Researcher: The target is a Knr4/Smi1-like domain-containing protein from Bacilli, possibly one domain of a longer chain: MWKENLNRVKKIEESYGDKINRGATNDEIAKFTKKIKKDLNIEFPKGYIEILKEINGLDFNGFVLYGVDEELMENRENIEQRVYGAIEYNEIWYDVEENKAYIFLGESNVSWYVYEKKTKLYWELDNPSGSEMYSFKKFSELFDKMLNDSLL
The starting binder, a minibinder of 67 residues, is: MSRRITQREASTLRRAFRAIKLEQFRAIADAFKSSDNPDAKEIRRAAMQALNEGERAFDDLLKERLR

Predicted starting complex, target first:
Amino acid sequence: MWKENLNRVKKIEESYGDKINRGATNDEIAKFTKKIKKDLNIEFPKGYIEILKEINGLDFNGFVLYGVDEELMENRENIEQRVYGAIEYNEIWYDVEENKAYIFLGESNVSWYVYEKKTKLYWELDNPSGSEMYSFKKFSELFDKMLNDSLL
Amino acid sequence: MSRRITQREASTLRRAFRAIKLEQFRAIADAFKSSDNPDAKEIRRAAMQALNEGERAFDDLLKERLR
């Protein structure tokens, strides 16, 4: 269950005097969705958006959940962790044309965590070969695997 | 080892290293953007793999210092 693993991550951060980020607000999500549609002509999958409402990005042990880009956030100077912007990173990954088959939602130094536009499946891809390693129907399942890996 | 780093300090260093990696990724992608030669794509992927190997080594170093 991803919420249990996220709580374990939260407790570890708190033990060192750190905190995980708050969830994105509805207004922040609206700006985020509008901007990526305008800039990249893509729509973030609902499962990813719902998790961002609980936690706007995460950077834990080198495992990264992308979030609402900081220029779109309210009160960004008060966030607990700097946010790796999902729009910014998708623009960068899209410099390689084959990457446009996916919407990139997170990364580690060995994996990309993505949504495949044609199949509507979520994947853990090998970073950087793009080889499809594990598939999931729900983003929560992919995110749970990422969290499990970050805790090992 | 005399001093540990905080999660915030580690995050700052990781972000700085990633910024450099991303600049290199974009330069490599640009150098090969017009090629449809399969060998060019393989060389591009090998170059990008080398970037990831460097990042993994740095991340391992940071993990050792967080304790």
Where does the binder sit, and what holds it there?

Modeller: It lays two helices on the target. From helix 1, binder R18 forms a salt bridge with target E107, R26 does the same with D95, and L22 and F25 pack on I92 and W93. From helix 2, binder R44 pairs with target E98, N52 hydrogen-bonds to N127, and R56 reaches the backbone of N109. So the site mixes acids, exposed aromatics and a loop around P128. All of this is computed: poses and verdicts alike come from how a model scores the interface, and nothing is measured.

Researcher: That design is the first reference. Step one combines R14A, K21D and L66M. Is the variant a stronger binder?

Modeller: No, it is predicted to be much weaker, so the reference stays. In helix 1, R14 packs on target G62 and K21 sits loosely near N127; L66, in a loop, is only just within reach of Y16. With the changes, the model finds no placement it trusts. Alanine is too short to replace R14's cover, which may contribute, but the three changes can't be separated.

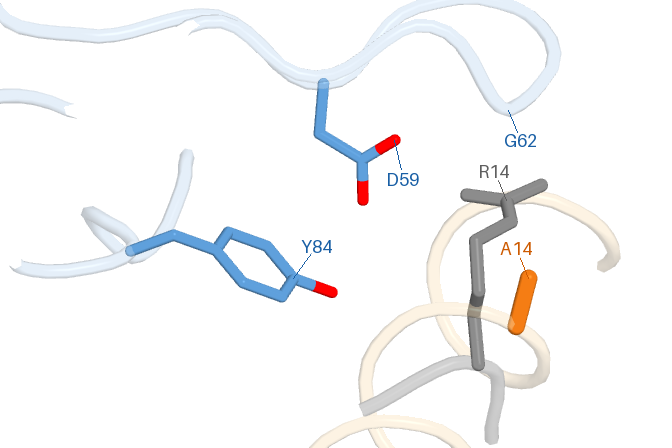
Close-up of R14A, with the old side chain in gray, the new one in orange and target residues D59, G62 and Y84 in blue. The close-ups each come from a single predicted structure, whose polar contacts are dashed; the description keeps to bonds found in a majority of the models.

Researcher: Thinking about R26T, N52M and L66W together. Worth it?

Modeller: Probably not; binding is predicted to fall a long way, and the reference stands. R26 packs on target I92 and pairs with D95, while N52 hydrogen-bonds to N127 and packs on P128. L66 has little contact to lose. No reliable pose remains. Threonine has no charge to offer D95, a plausible part of the loss.

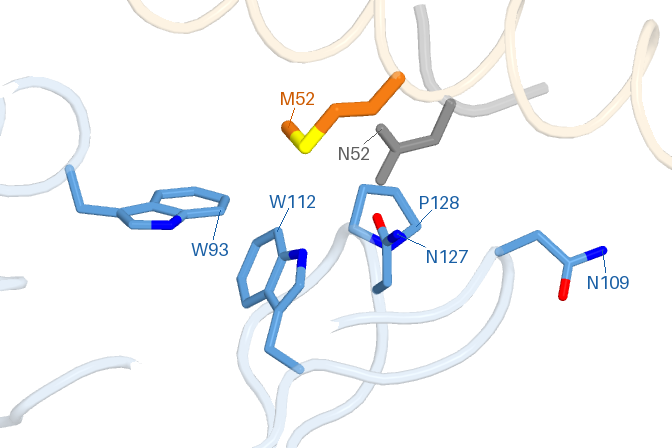
Close-up of N52M with target residues W93, N109, W112, N127 and P128.

Researcher: Could R26F with R44F boost binding?

Modeller: No, it likely reduces binding, and by a large margin. The reference is kept. These arginines, one on each helix, pair with target D95 and E98, and also pack on I92 and V96. The variant has no dependable pose. Phenylalanine can pack but cannot form a salt bridge, so two charge pairings are probably given up at once.

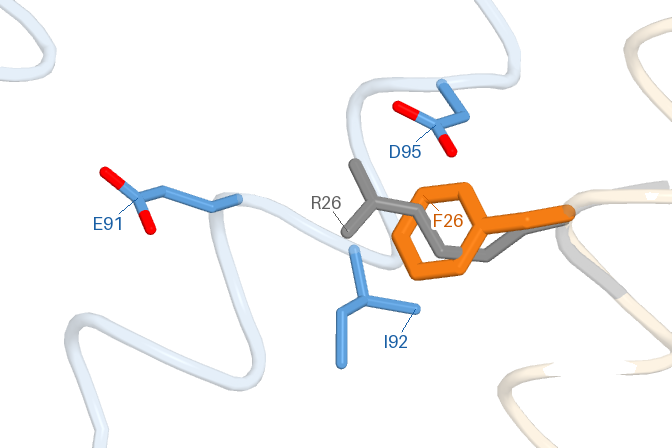
Close-up of R26F, laid onto the earlier design's pose, with target residues E91, I92 and D95.

Researcher: What consequence do R26I, Q49G and R56L have?

Modeller: Binding becomes much weaker, by prediction, so nothing carries forward. R26 again gives up its salt bridge with target D95. On helix 2, Q49 packs on P128, and R56 packs on N109 and V110 while hydrogen-bonding to the backbone of N109. The new pose is too uncertain to read. Isoleucine and leucine can't replace those polar contacts, which may explain some of the drop.

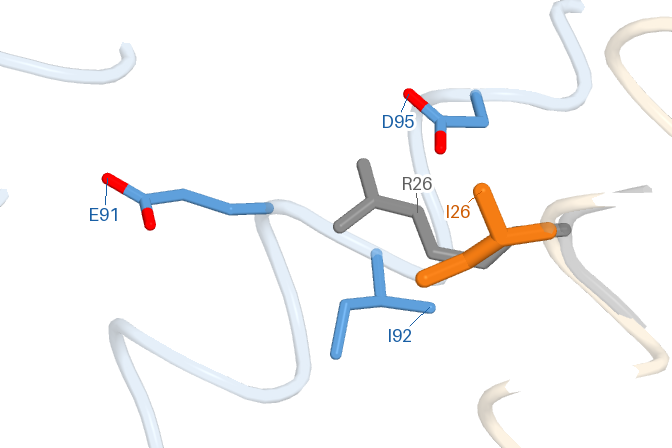
Close-up of R26I with target residues E91, I92 and D95.

Researcher: Next, Q7R, R44W and R56N. Likely to gain or lose affinity?

Modeller: Likely to lose affinity, though the predicted drop is less severe than in the earlier steps. The reference holds. Q7, in helix 1, lies loosely near target E13 and D18, where a positive charge looks reasonable. But tryptophan cannot keep R44's salt bridge with E98, and asparagine is shorter than the R56 that reaches N109. Those losses may outweigh any benefit at position 7; without a trustworthy pose, that is a guess.

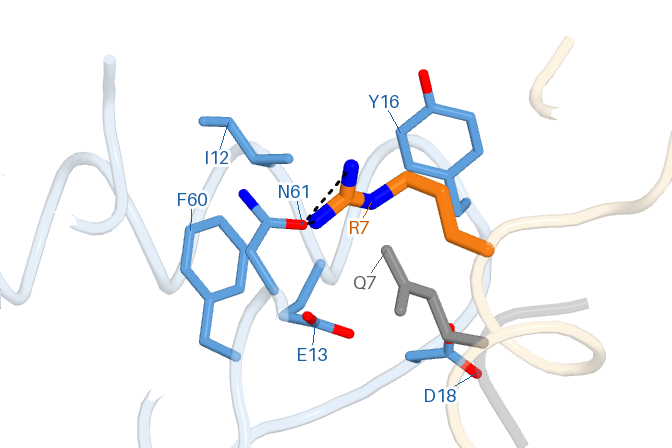
Close-up of Q7R with target residues I12, E13, Y16, D18, F60 and N61.

Researcher: Now S11N with L22E, both in helix 1. Stronger than the reference?

Modeller: No, much weaker, the model predicts, and the reference stays. S11 hydrogen-bonds to target D59, and L22 packs on Y89, I92 and W93. Neither can be followed into a convincing new pose. In this arrangement, glutamate probably puts a charge against the greasy I92 and W93, but S11N changes alongside it.

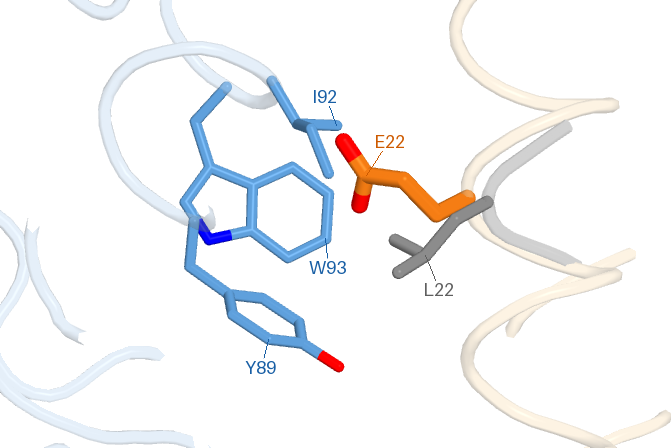
Close-up of L22E, laid onto the earlier design's pose, with target residues Y89, I92 and W93.

Researcher: S11N returns, this time with F25M and R44I. Worth it?

Modeller: Probably not; a large fall in binding is predicted, and the reference is unchanged. F25 packs on target I92, W93 and V96, and R44 pairs with E98. The model can't place the variant with confidence. Methionine lacks the aromatic ring, and isoleucine lacks the charge for E98; either could hurt, and the step doesn't say which.

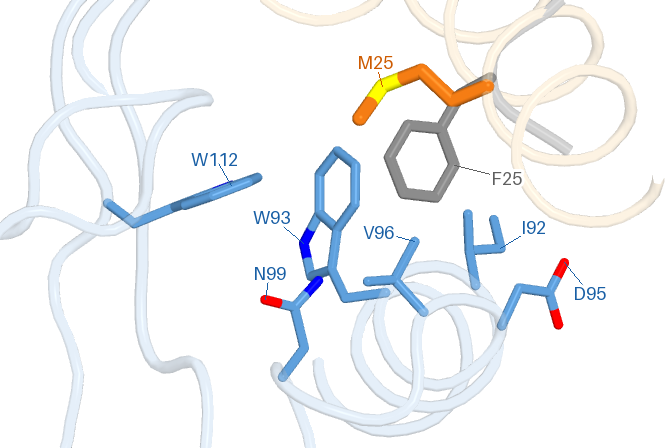
Close-up of F25M, laid onto the earlier design's pose, with target residues I92, W93, D95, V96, N99 and W112.

Researcher: Could R45H, Q49R and N52I, all on helix 2, help?

Modeller: No, they likely reduce binding sharply, so the reference remains. R45 lies loosely near target E98, P128 and S129; Q49 packs on P128; N52 hydrogen-bonds to N127 and packs on P128. No clear pose replaces these. Isoleucine can't keep the hydrogen bonds, a possible cost in this pose, but the contacts don't single out a culprit.

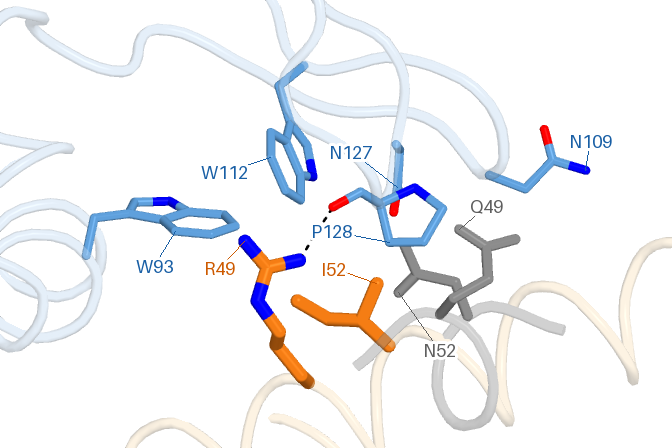
Close-up of N52I and Q49R with target residues W93, N109, W112, N127 and P128.

Researcher: What consequence does L22E have when joined by Q49D and N52L?

Modeller: Binding becomes stronger, by prediction, and all three changes carry forward as the new reference. The binder shifts on the target. E22 now forms a salt bridge with target R82 and hydrogen-bonds to Y89, away from I92 and W93. L52 gives up N52's hydrogen bonds to N127 but packs on W93, W112 and P128, while D49 keeps only loose contact with P128. Elsewhere, R15 gains a hydrogen bond to the backbone of D59 and K21 a salt bridge with E107, as R18 stops packing on E107. The likely reason is that charge now meets charge and leucine meets greasy rings, though the credit is shared.

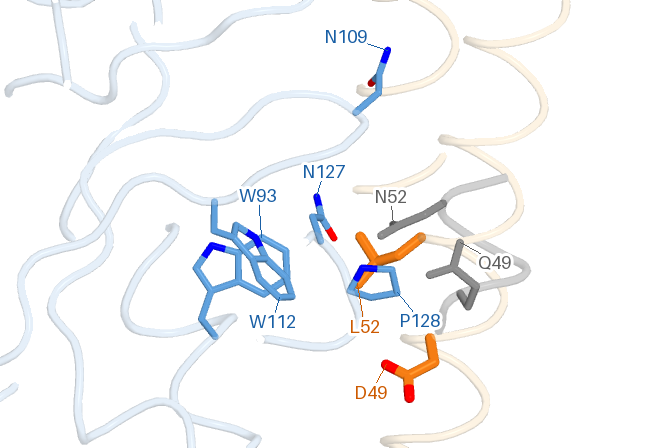
Close-up of N52L and Q49D with target residues W93, N109, W112, N127 and P128.

Researcher: From that reference, S35A, R44I and L61D. Gain or loss of affinity?

Modeller: Likely a large loss, so the reference stays. In the shifted pose, R44 pairs with target D95, whereas S35, in a loop, and L61, on helix 2, have no steady contact. The variant's own pose is unclear. Losing the charge opposite D95 is the likeliest visible cause, but the other two changes aren't ruled out.

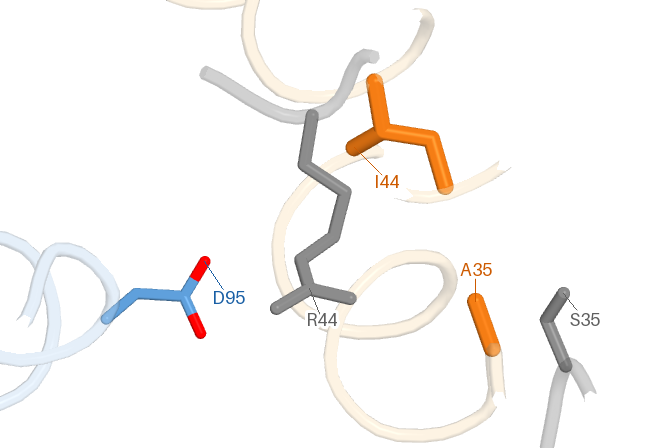
Close-up of R44I and S35A, laid onto the earlier design's pose, with target residue D95.

Researcher: Is Q7T with M48I a stronger binder?

Modeller: No, much weaker, according to the prediction. The reference is kept. Q7 is only loosely near target N61 and L152, while M48, on helix 2, packs on W93. Isoleucine is greasy too, so polarity doesn't account for the drop. With no firm pose for the variant, the contacts leave the result unexplained.

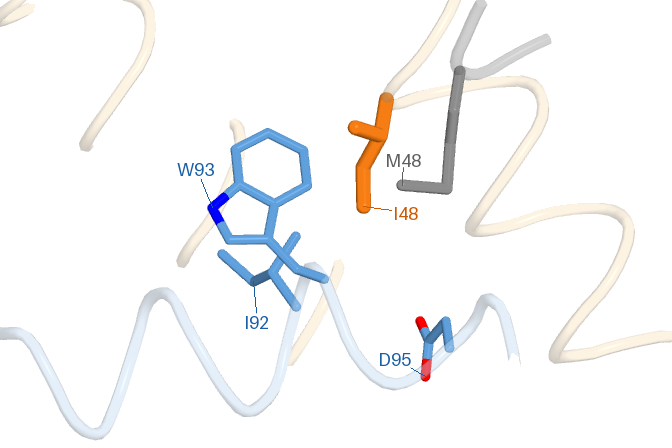
Close-up of M48I with target residues I92, W93 and D95.

Researcher: Thinking about R8K and R56G. Worth it?

Modeller: Probably not; binding is predicted to fall heavily, and the reference stands. R8, in helix 1, packs on target Y16. Since the shift, R56 packs on V110, pairs with D126 and hydrogen-bonds to the backbone of N127. Glycine has no side chain to do any of that, which probably matters, while lysine at least keeps R8's charge. The model settles on no pose.

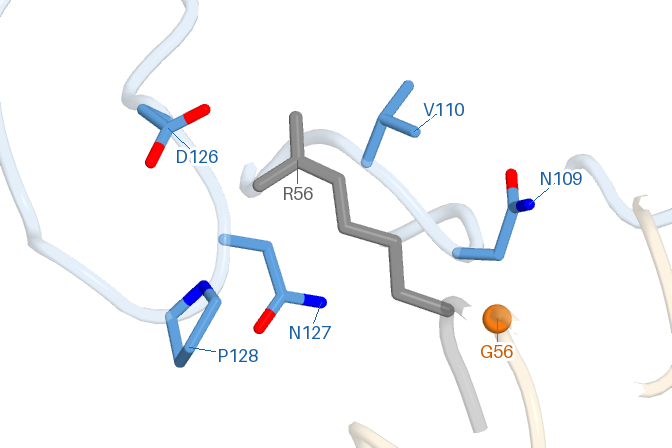
Close-up of R56G with target residues N109, V110, D126, N127 and P128.

Researcher: Could R14Q, L52Y and E53I boost binding?

Modeller: No, they likely reduce it by a wide margin, so nothing is adopted. R14 packs on target N61, L52 on W93, W112 and P128, and E53 on P128. No sound pose emerges. Tyrosine is bulkier than leucine and may not fit the same space, but three changes blur the cause.

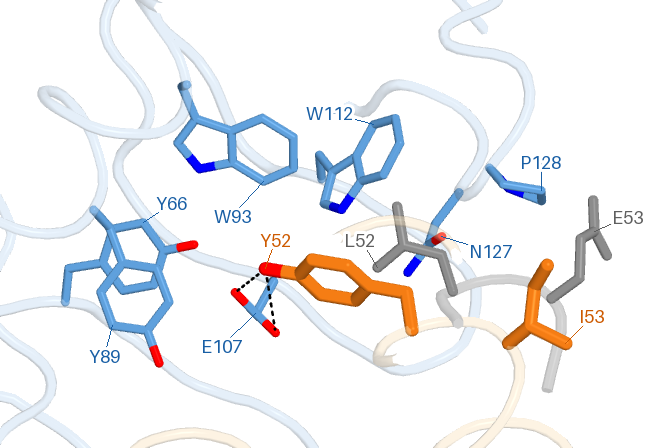
Close-up of L52Y and E53I with target residues Y66, Y89, W93, E107, W112, N127 and P128.

Researcher: What do R44Q and E53L, both on helix 2, do to binding?

Modeller: They make it stronger, by prediction, and both join the reference. Q44 swaps the salt bridge with target D95 for a hydrogen bond to the same residue, and L53 packs on P128 as E53 did. Glutamine stays polar enough to serve D95, and leucine probably suits the proline better than a charge does. The step can't divide the gain between them.

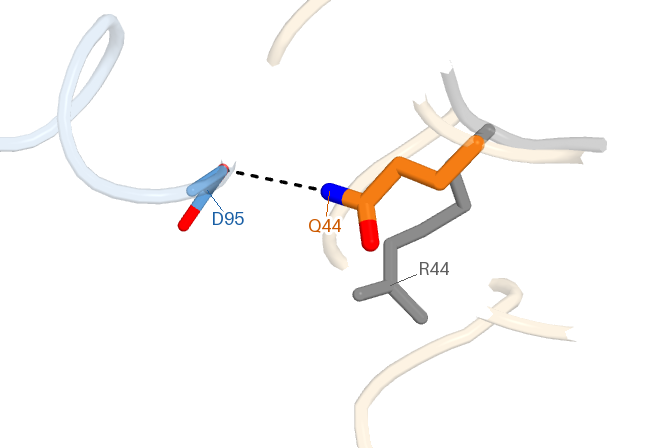
Close-up of R44Q with target residue D95.

Researcher: S11N again, now with K21R. Gain or lose affinity?

Modeller: Likely to gain affinity, so both changes enter the reference. N11 hydrogen-bonds to target N61, which S11 only approached. R21 keeps K21's salt bridge with E107 and adds a hydrogen bond to Y89. Nearby, Q7 now packs on N61, and R18 hydrogen-bonds to Y84 while losing its salt bridge with E107. The extra polar contacts plausibly help, but the two changes share the credit.

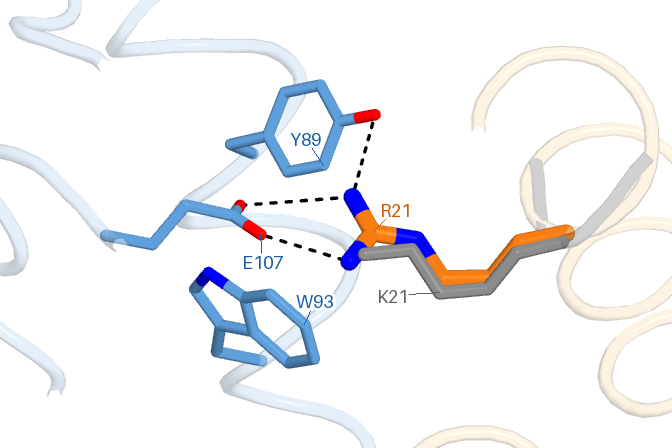
Close-up of K21R with target residues Y89, W93 and E107.

Researcher: Is D39N with K41N, on helix 2, stronger than this reference?

Modeller: No, about equivalent by prediction, so the reference isn't replaced. Position 39 has no steady target contact before or after. K41 lies loosely near target D95, and N41 is just as loose near D95, V96, E97 and E98. With so little contact at stake, a flat result is unsurprising.

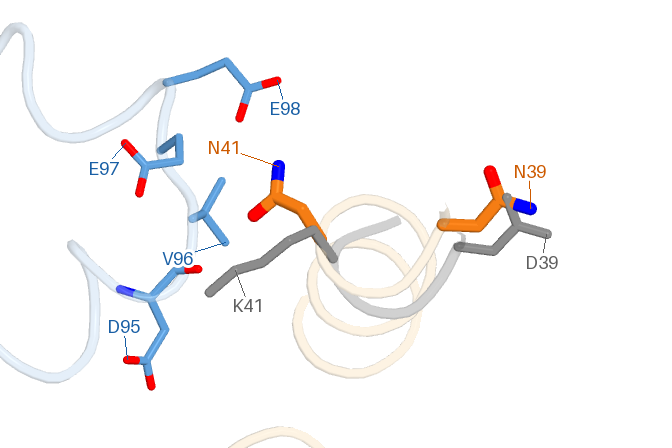
Close-up of K41N and D39N with target residues D95, V96, E97 and E98.

Researcher: R18A and R26Y, both in helix 1. Worth it?

Modeller: Probably not; a large drop in binding is predicted, and the reference stays. R18 pairs with target D59 and both packs on and hydrogen-bonds to Y84. R26 has had no steady contact since the pose shifted. Alanine can do none of R18's polar work, the likelier source of the loss, though R26Y isn't cleared.

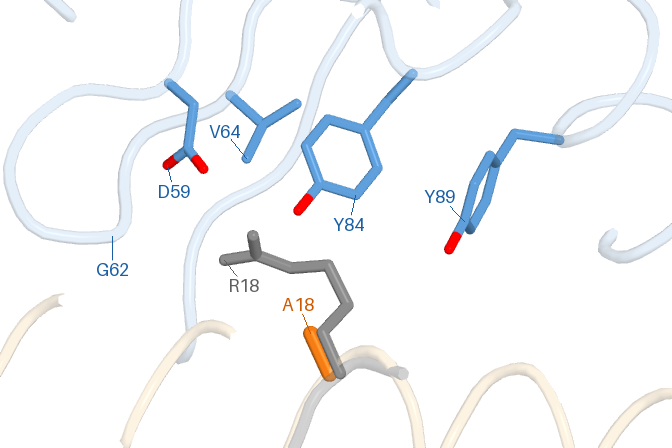
Close-up of R18A, laid onto the earlier design's pose, with target residues D59, G62, V64, Y84 and Y89.

Researcher: Could R21M with L52V improve binding?

Modeller: No, binding likely falls far, and the reference is retained. R21 pairs with target E107 and hydrogen-bonds to Y89; L52 packs on W93, W112 and P128. The variant has no credible pose. Methionine brings no charge for E107, and valine is smaller than leucine, so both changes may cost something.

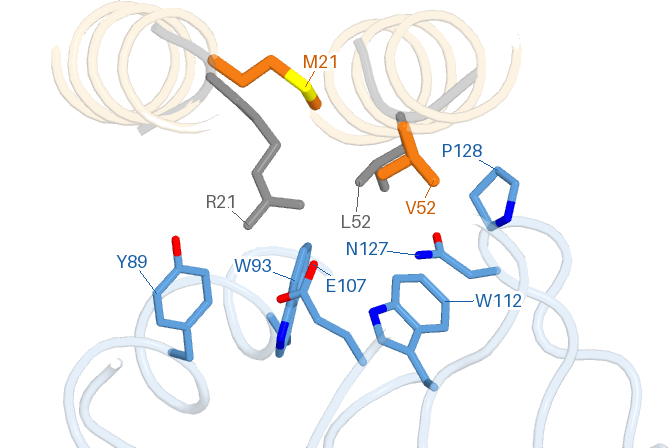
Close-up of L52V and R21M, laid onto the earlier design's pose, with target residues Y89, W93, E107, W112, N127 and P128.

Researcher: So which design ends up best?

Modeller: The reference carrying L22E, Q49D, N52L, R44Q, E53L, S11N and K21R, predicted to bind far better than the start: MSRRITQREANTLRRAFRAIREEQFRAIADAFKSSDNPDAKEIQRAAMDALLLGERAFDDLLKERLR

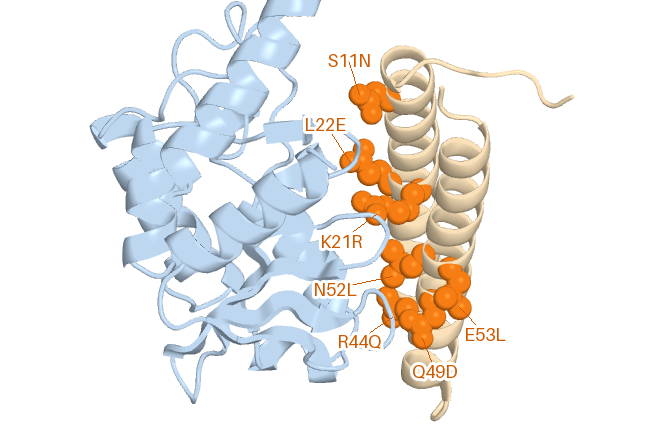
The whole complex, target in pale blue and binder in pale orange, with side chains that differ from the start shown as orange spheres.

Researcher: What does this target want from a binder?

Modeller: The predictions favor charge matched to charge along helix 1: arginine at 15 and 18 for target D59, arginine at 21 for E107, and glutamate at 22 for R82 and Y89. That glutamate is favored only in the shifted pose. Asparagine at 11 suits N61 there. Between the helices, F25, M48 and L52 cover I92 and W93, with L52 also reaching W112 and P128; the replacements tried for F25 and M48, and for L52 once in place, all came in losing combinations. On helix 2, keep a polar side chain at 44 for D95, since phenylalanine, tryptophan and isoleucine all appeared in losing steps. Keep arginine at 45 for E98 and at 56 for D126 and the backbone of N127, and leucine at 53 against P128. Avoid trimming R18 or R56, or stripping the charge from R21. Leave R26 alone too: every replacement tried came with a large predicted loss, even once its contacts were gone. Most of these lessons come from combined changes, so they are leanings, and whether any of these designs really binds is unknown.